Student: The target is a DUF1797 domain-containing protein from an unclassified Lactobacillus: MKSELEGIIKRLIAMQDGSGDIKSRHFEKDGKDLAKVTYDEDNKIFQVDEIVSGESYKFDNIDLVAIEIYDILGA

The starting nanobody is: QVQLVESGGGLVQAGGSLRLSCTASGRASLIHMAAWFRQAPGKEREFLATVIGSRGSTYYMDSVKGRFTISRDKGKNTVYLQMDSLKPEDTAVYYCTAVLRYPGGENYWGQGTQVTVSS

Backbone model:
Amino acid sequence: MKSELEGIIKRLIAMQDGSGDIKSRHFEKDGKDLAKVTYDEDNKIFQVDEIVSGESYKFDNIDLVAIEIYDILGA
Amino acid sequence: QVQLVESGGGLVQAGGSLRLSCTASGRASLIHMAAWFRQAPGKEREFLATVIGSRGSTYYMDSVKGRFTISRDKGKNTVYLQMDSLKPEDTAVYYCTAVLRYPGGENYWGQGTQVTVSS
């Protein structure tokens, strides 16, 4: 969990930085797109779109976003 | 409209136990993800444990793994943190946070409940 979660957190931090052109980021497993994450800089909120279910959830804490993605990838 | 209400905090001797509860009020239902954080004086807020998804997967930080248990009441908007083998260093304000499936998958925070562990 720690090393995989750390990798996810690093990618989310890059989205918060705002210095790149990264507006959204996809997380895949075995070539299958499972999650799309977007970051709203104005409100400091992440949105996670779970591709299979079509559900969307908003988070104001990066640890929770990382865990959500980790859980999606492990399902 | 939607509020998270923590309860169960208080004063307890080292080695003791407490059970915290967090209930989502209103017509907002199903908790998708719930988590507990804590903040001791002069420290940053620290993630502790979370329960997520329909299957109720749980994740814990190493500092509390084996001592704390997060659980969720199926069919009710309540999540619990069972804290066993409490130590003085567990003294903090404990915060519940949740992402509710309705309305709109939004994230909420409670106001916090004080836990004080005396030696």

Where do they meet?

Tutor: At a hydrophobic patch of target Tyr57, Phe59, Leu64 and Ile67, spanning a strand and a helix and bordered by acidic Glu55, Asp60, Glu68 and Asp71. All structures and outcomes here are computed, not measured. Numbering is sequential along each chain, and mutations are always the binder's.

Student: Could V99L with N107K tighten the hold?

Tutor: No, a far looser hold is predicted. In CDR3, Val99 rests on target Tyr57 and Phe59, while Asn107 touches Phe59 and hydrogen-bonds to Asp60's backbone. No reliable pose emerges, and either mutation could be responsible.

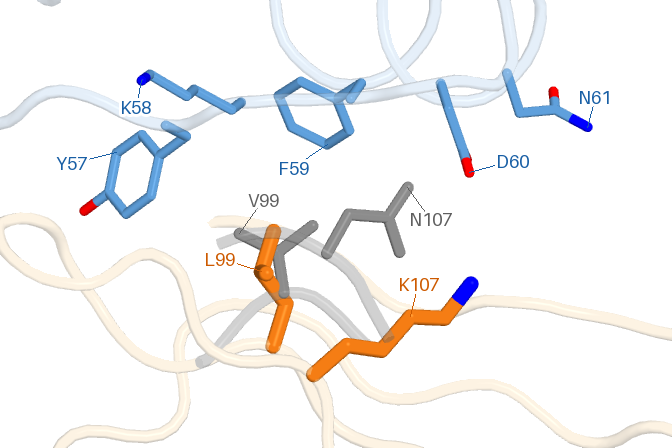
V99L and N107K near target Tyr57 to Asn61, with old side chains gray, new ones orange and target residues blue. Dashes in these pictures mark polar contacts in a single prediction; the discussion ignores those that don't recur across predictions.

Student: Does N107R bring stronger binding?

Tutor: No, predicted binding weakens greatly, with no dependable pose. Despite the acidic surroundings, arginine may be too long to replace asparagine against target Asp60's backbone.

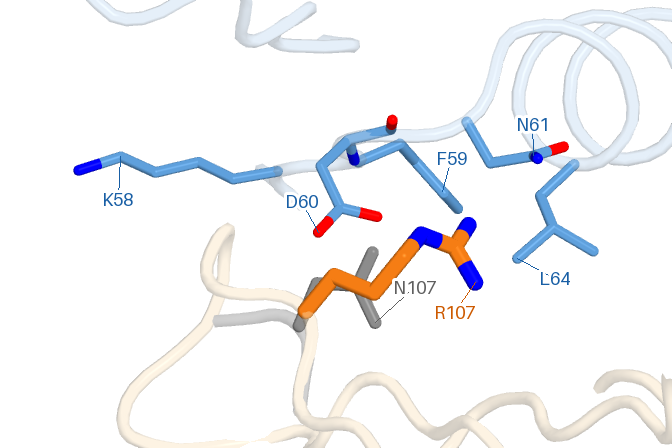
N107R, overlaid on the earlier pose, near target Phe59, Asp60 and Leu64.

Student: How does T97F affect the favourability of binding?

Tutor: It is essentially unaffected in the model. Thr97 in CDR3 grazes target Leu64; phenylalanine reaches both Leu64 and Phe59. However, binder Asn107 loses its hydrogen bond, perhaps cancelling the gain.

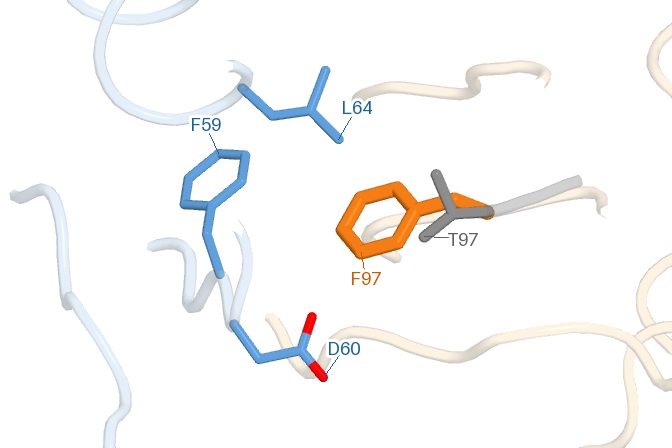
T97F beside target Phe59, Asp60 and Leu64.

Student: With H32M and R101I, would binding get stronger?

Tutor: No, it is expected to weaken sharply, and the pose is uncertain. His32 in CDR1 hydrogen-bonds to target Glu68, Arg101 in CDR3 forms a salt bridge with target Glu55, and both touch Tyr57. Hydrophobic replacements cannot supply those polar bonds.

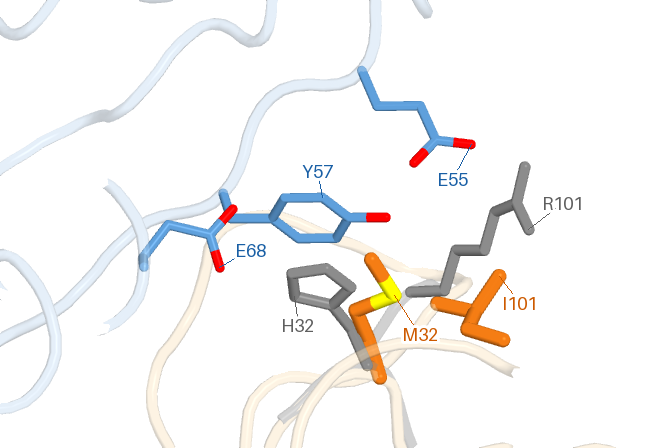
H32M and R101I, overlaid on the earlier pose, near target Glu55, Tyr57 and Glu68.

Student: Briefly: A35R with G104V, and binding?

Tutor: They badly impair predicted binding, leaving no trustworthy pose. Binder Ala35 and Gly104 only brush target Leu64 and Ser56, respectively. A charge beside the hydrophobic patch or a stiffer CDR3 could be the cause.

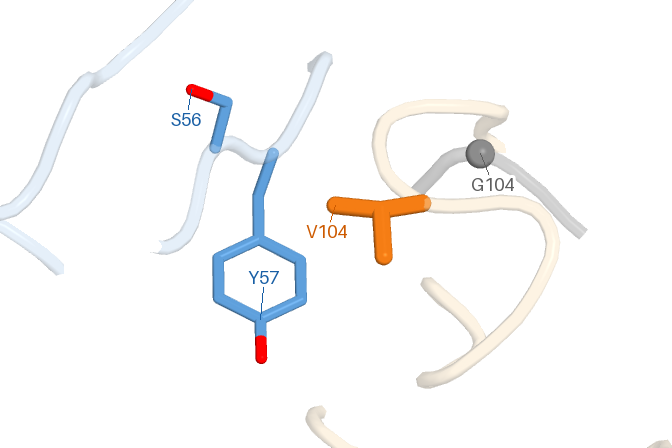
G104V, overlaid on the earlier pose, near target Ser56 and Tyr57.

Student: Is H32M with I52L worth it?

Tutor: Probably not; binding is predicted to fall. Met32 loses the bond to target Glu68 and scarcely reaches Tyr57. In CDR2, Leu52 keeps target Asp71 but trades Glu68 for Ile67. Both withdraw from Glu68, so blame cannot be separated.

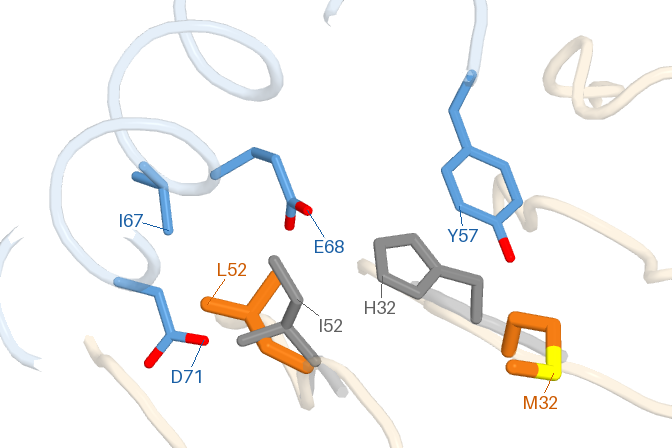
H32M and I52L near target Tyr57, Ile67, Glu68 and Asp71.

Student: Could G105N give a tighter hold?

Tutor: No, the modelled hold stays similar. Asparagine keeps this CDR3 glycine's backbone bond to target Lys58, bonds to Ser56's backbone and touches Tyr57. Losses elsewhere, including binder Ser57's bond to target Asp71, may offset that.

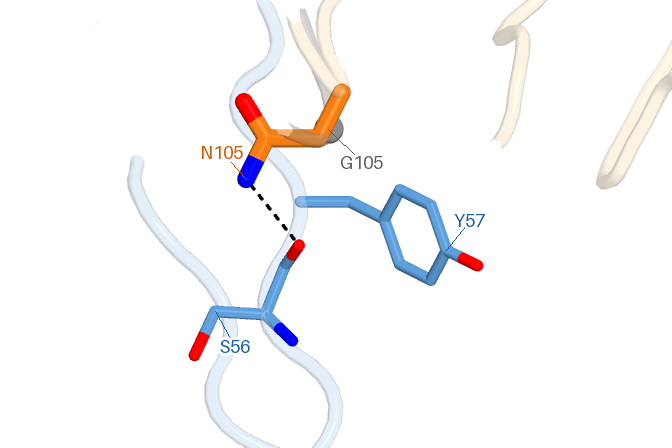
G105N beside target Ser56 and Tyr57.

Student: Do M33L and A35D strengthen binding?

Tutor: No, computed binding weakens greatly, without a credible pose. Met33 in CDR1 spans target Phe59, Leu64 and Glu68. Leucine may fit poorly there, or Asp35 may bury a charge against Leu64.

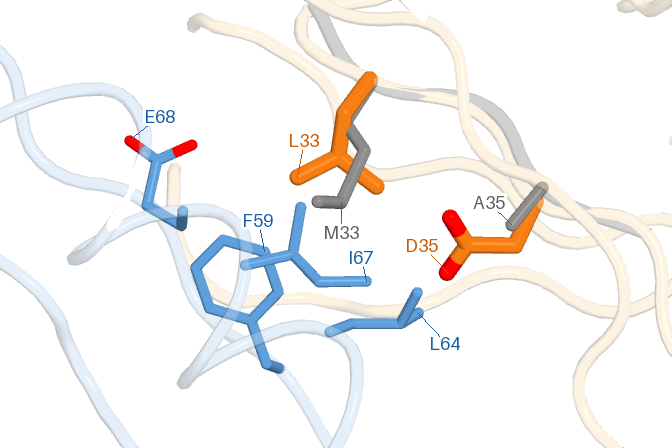
M33L and A35D, overlaid on the earlier pose, near target Phe59, Leu64, Ile67 and Glu68.

Student: How does E106Y affect favourability?

Tutor: It goes up in the prediction. Glu106 in CDR3 hardly meets target Lys58, whereas tyrosine lies against Lys58 and Ile45. Its ring probably covers nonpolar surface better than a carboxylate does. This design replaces the start as the parent sequence.

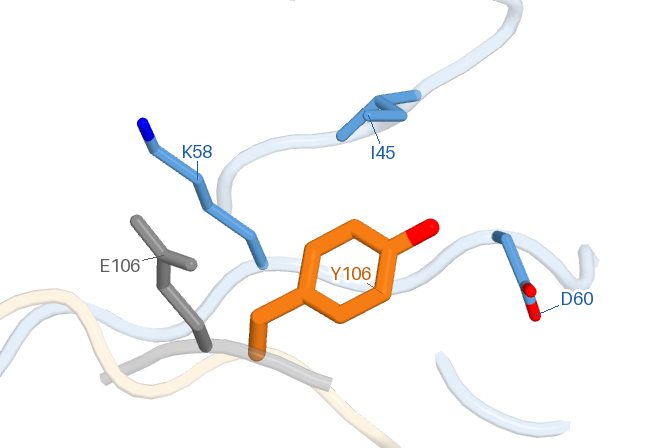
E106Y beside target Ile45, Lys58 and Asp60.

Student: With A28G, would binding get stronger?

Tutor: No, it is expected to stay about the same. Neither residue at this CDR1 position makes lasting contact with the target.

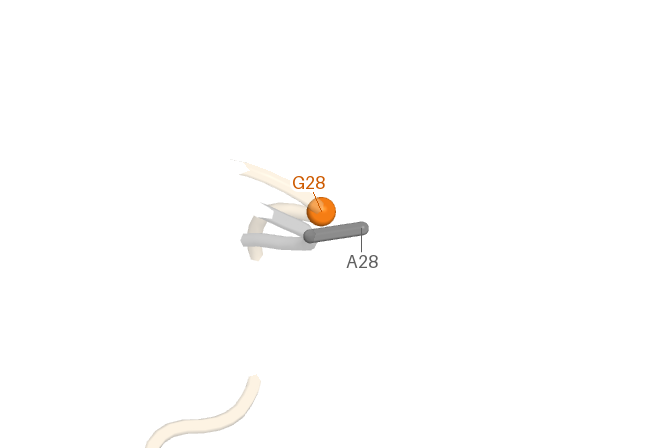
A28G, with no target residue close enough to draw.

Student: Briefly: T50Y with Y106E?

Tutor: No predicted effect. In CDR2, Tyr50 touches target Ile67 as threonine does, while Glu106 keeps target Lys58 but loses Ile45. Tyr50 might compensate for the lost ring, though the contacts don't establish that. The parent sequence keeps Thr50 and Tyr106.

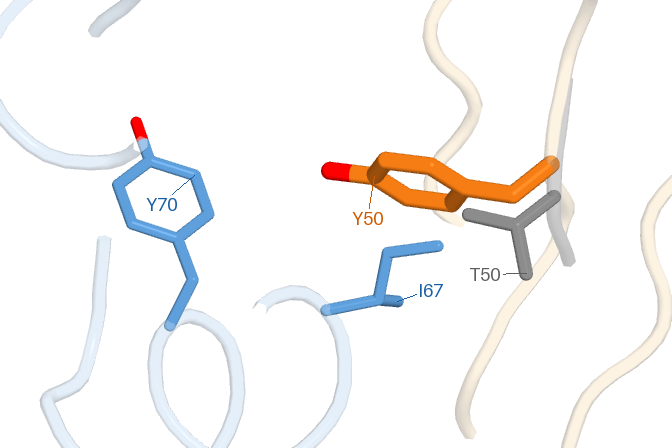
T50Y beside target Ile67 and Tyr70.

Student: Is P103S with G105N worth it?

Tutor: Probably, yes; a gain in binding is predicted. Ser103 loses proline's faint contact with target Ser56, and Asn105 only skims Lys58, losing the backbone bond. Yet binder Tyr106 now also reaches target Phe59 and Asp60, suggesting that CDR3 resettles. Neither mutation is isolated in this background, and both join the parent sequence.

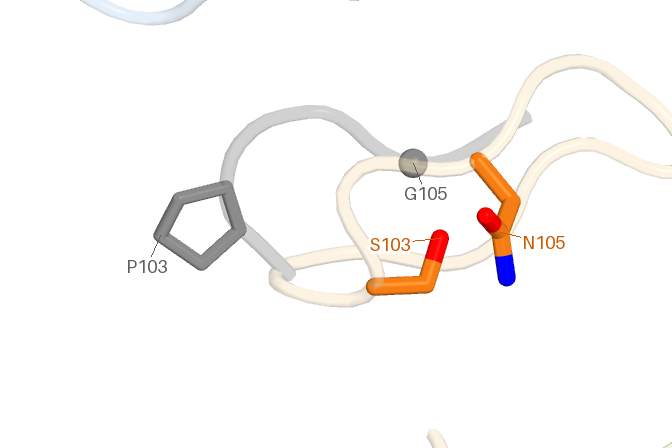
P103S and G105N, with the old binder overlaid on the new pose and no target residue close enough to draw.

Student: Could A28G with V99I tighten the hold?

Tutor: No, a looser hold is predicted. Gly28 makes no steady contact, and Ile99 retains target Tyr57 and Phe59, but binder Tyr106 leaves Phe59 and Trp109 stops resting against Asp60. Since A28G alone is neutral earlier, isoleucine's extra bulk is the likelier cause.

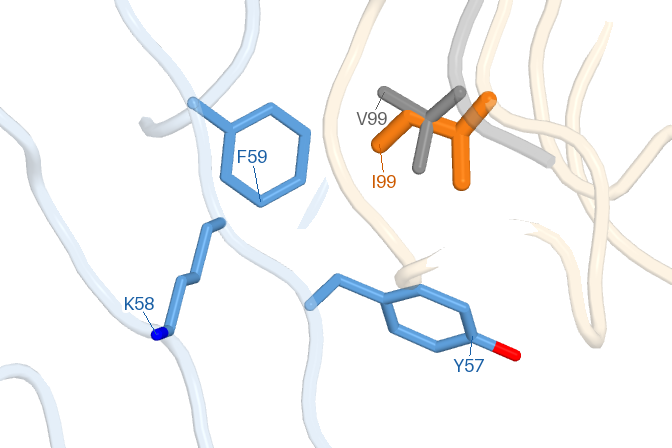
V99I beside target Tyr57, Lys58 and Phe59.

Student: Does M33I bring stronger binding?

Tutor: No, modelled binding weakens greatly. Isoleucine keeps target Glu68 but loses Phe59 and Leu64, and binder Tyr59 loses its bond to target Asp71. Methionine's flexible, unbranched chain seems needed to reach the patch.

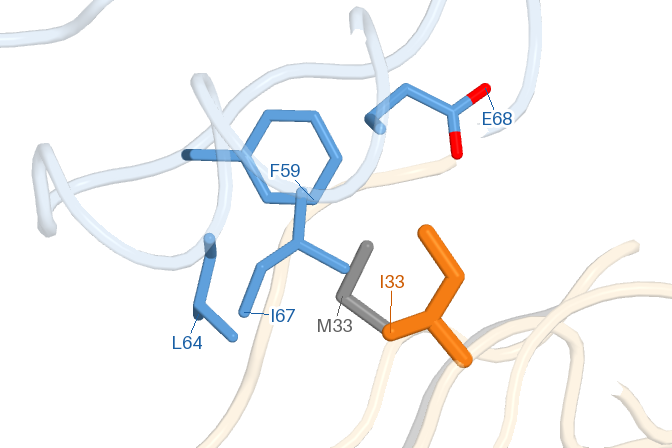
M33I near target Phe59, Leu64, Ile67 and Glu68.

Student: How does H32K affect favourability?

Tutor: It goes down in the model. Lysine still touches target Tyr57 and replaces histidine's hydrogen bond with salt bridges to target Glu68 and Glu50. The contacts don't readily explain the decline, though binder Tyr106 loses target Phe59, and exposed salt bridges often contribute little.

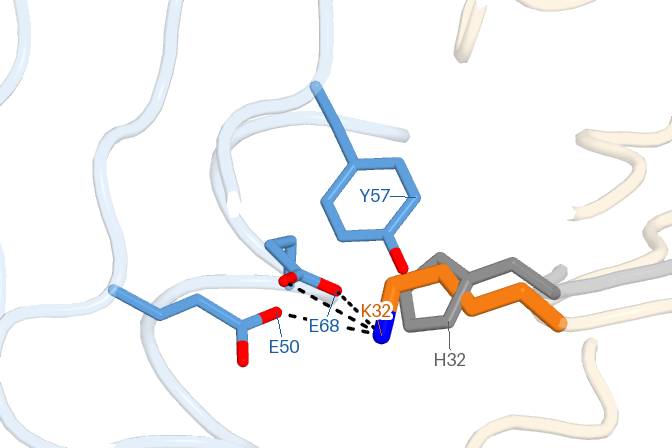
H32K near target Glu50, Tyr57 and Glu68.

Student: With N107H, would binding get stronger?

Tutor: No, it is expected to weaken sharply. Histidine keeps the parent's hydrogen bonds to target Asp60 and contact with Leu64, and adds Phe59, but loses a backbone bond to Lys58. Binder Tyr106 also loses Phe59 and Asp60. As with lysine and arginine, a larger residue may displace the loop.

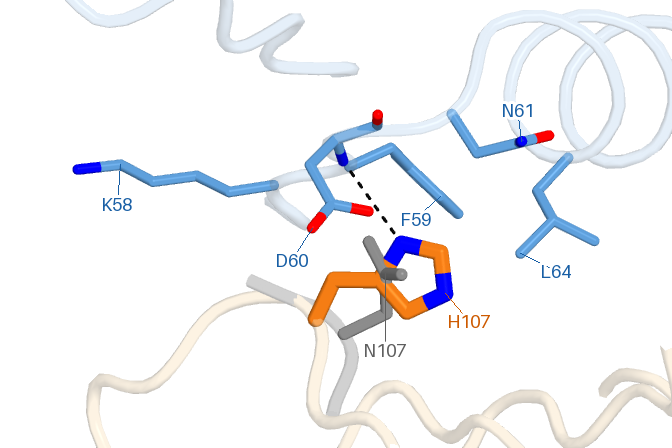
N107H near target Lys58, Phe59, Asp60 and Leu64.

Student: Briefly: Y106E?

Tutor: It impairs predicted binding. Tyrosine covers target Ile45, Lys58, Phe59 and Asp60; glutamate merely grazes Lys58. Broad contact apparently outweighs a possible charge pair here.

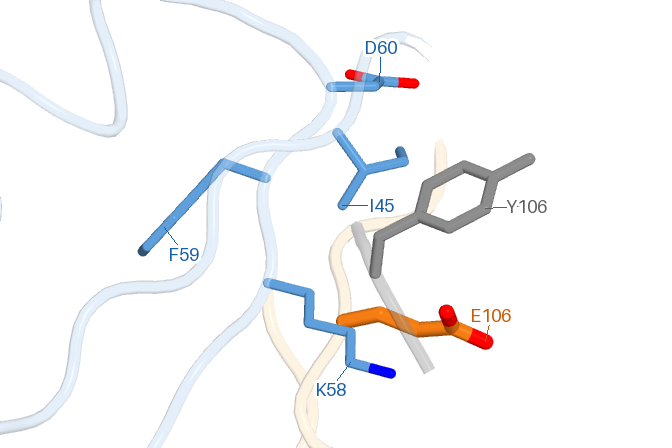
Y106E near target Ile45, Lys58, Phe59 and Asp60.

Student: Is R101A worth it?

Tutor: Probably not; binding is predicted to fall. Alanine is too short and uncharged to keep arginine's contact with target Tyr57 or its salt bridge to Glu55.

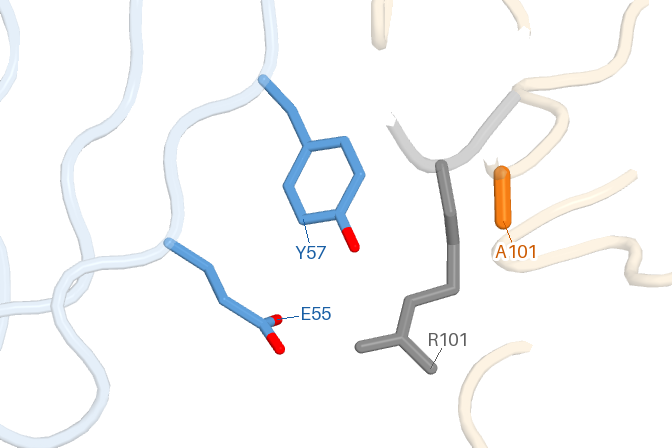
R101A near target Glu55 and Tyr57.

Student: Which design is best overall?

Tutor: The one carrying P103S, G105N and E106Y, predicted to bind far better than the start, with a confidently modelled interface: QVQLVESGGGLVQAGGSLRLSCTASGRASLIHMAAWFRQAPGKEREFLATVIGSRGSTYYMDSVKGRFTISRDKGKNTVYLQMDSLKPEDTAVYYCTAVLRYSGNYNYWGQGTQVTVSS

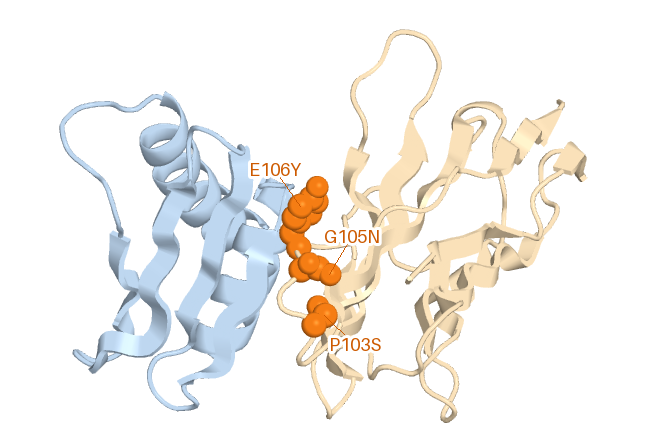
The final complex, with the target pale blue, the binder pale orange and side chains that differ from the start as orange spheres.

Student: So what does this target want?

Tutor: The predictions favor closely fitted hydrophobic side chains at the centre: flexible Met33 against target Phe59 and Leu64, and compact Val99 against target Tyr57 and Phe59. Along the target strand, they favor aromatic Tyr106, supported by Ser103 and Asn105 together, and small, polar Asn107 bonding to target Lys58 and Asp60.

At the acidic rim, binder His32 pairs with target Glu68, Arg101 with Glu55, Tyr59 with Asp71 and Trp109 with Asp60. Binder Phe37, Phe47, Thr50 and Ile52 line the target helix.

The predictions argue against branching at binder position 33, enlarging 107, replacing His32 or removing Arg101's side chain. Extra bulk at 99 and charge at 35 also look risky, though both appear only alongside other mutations.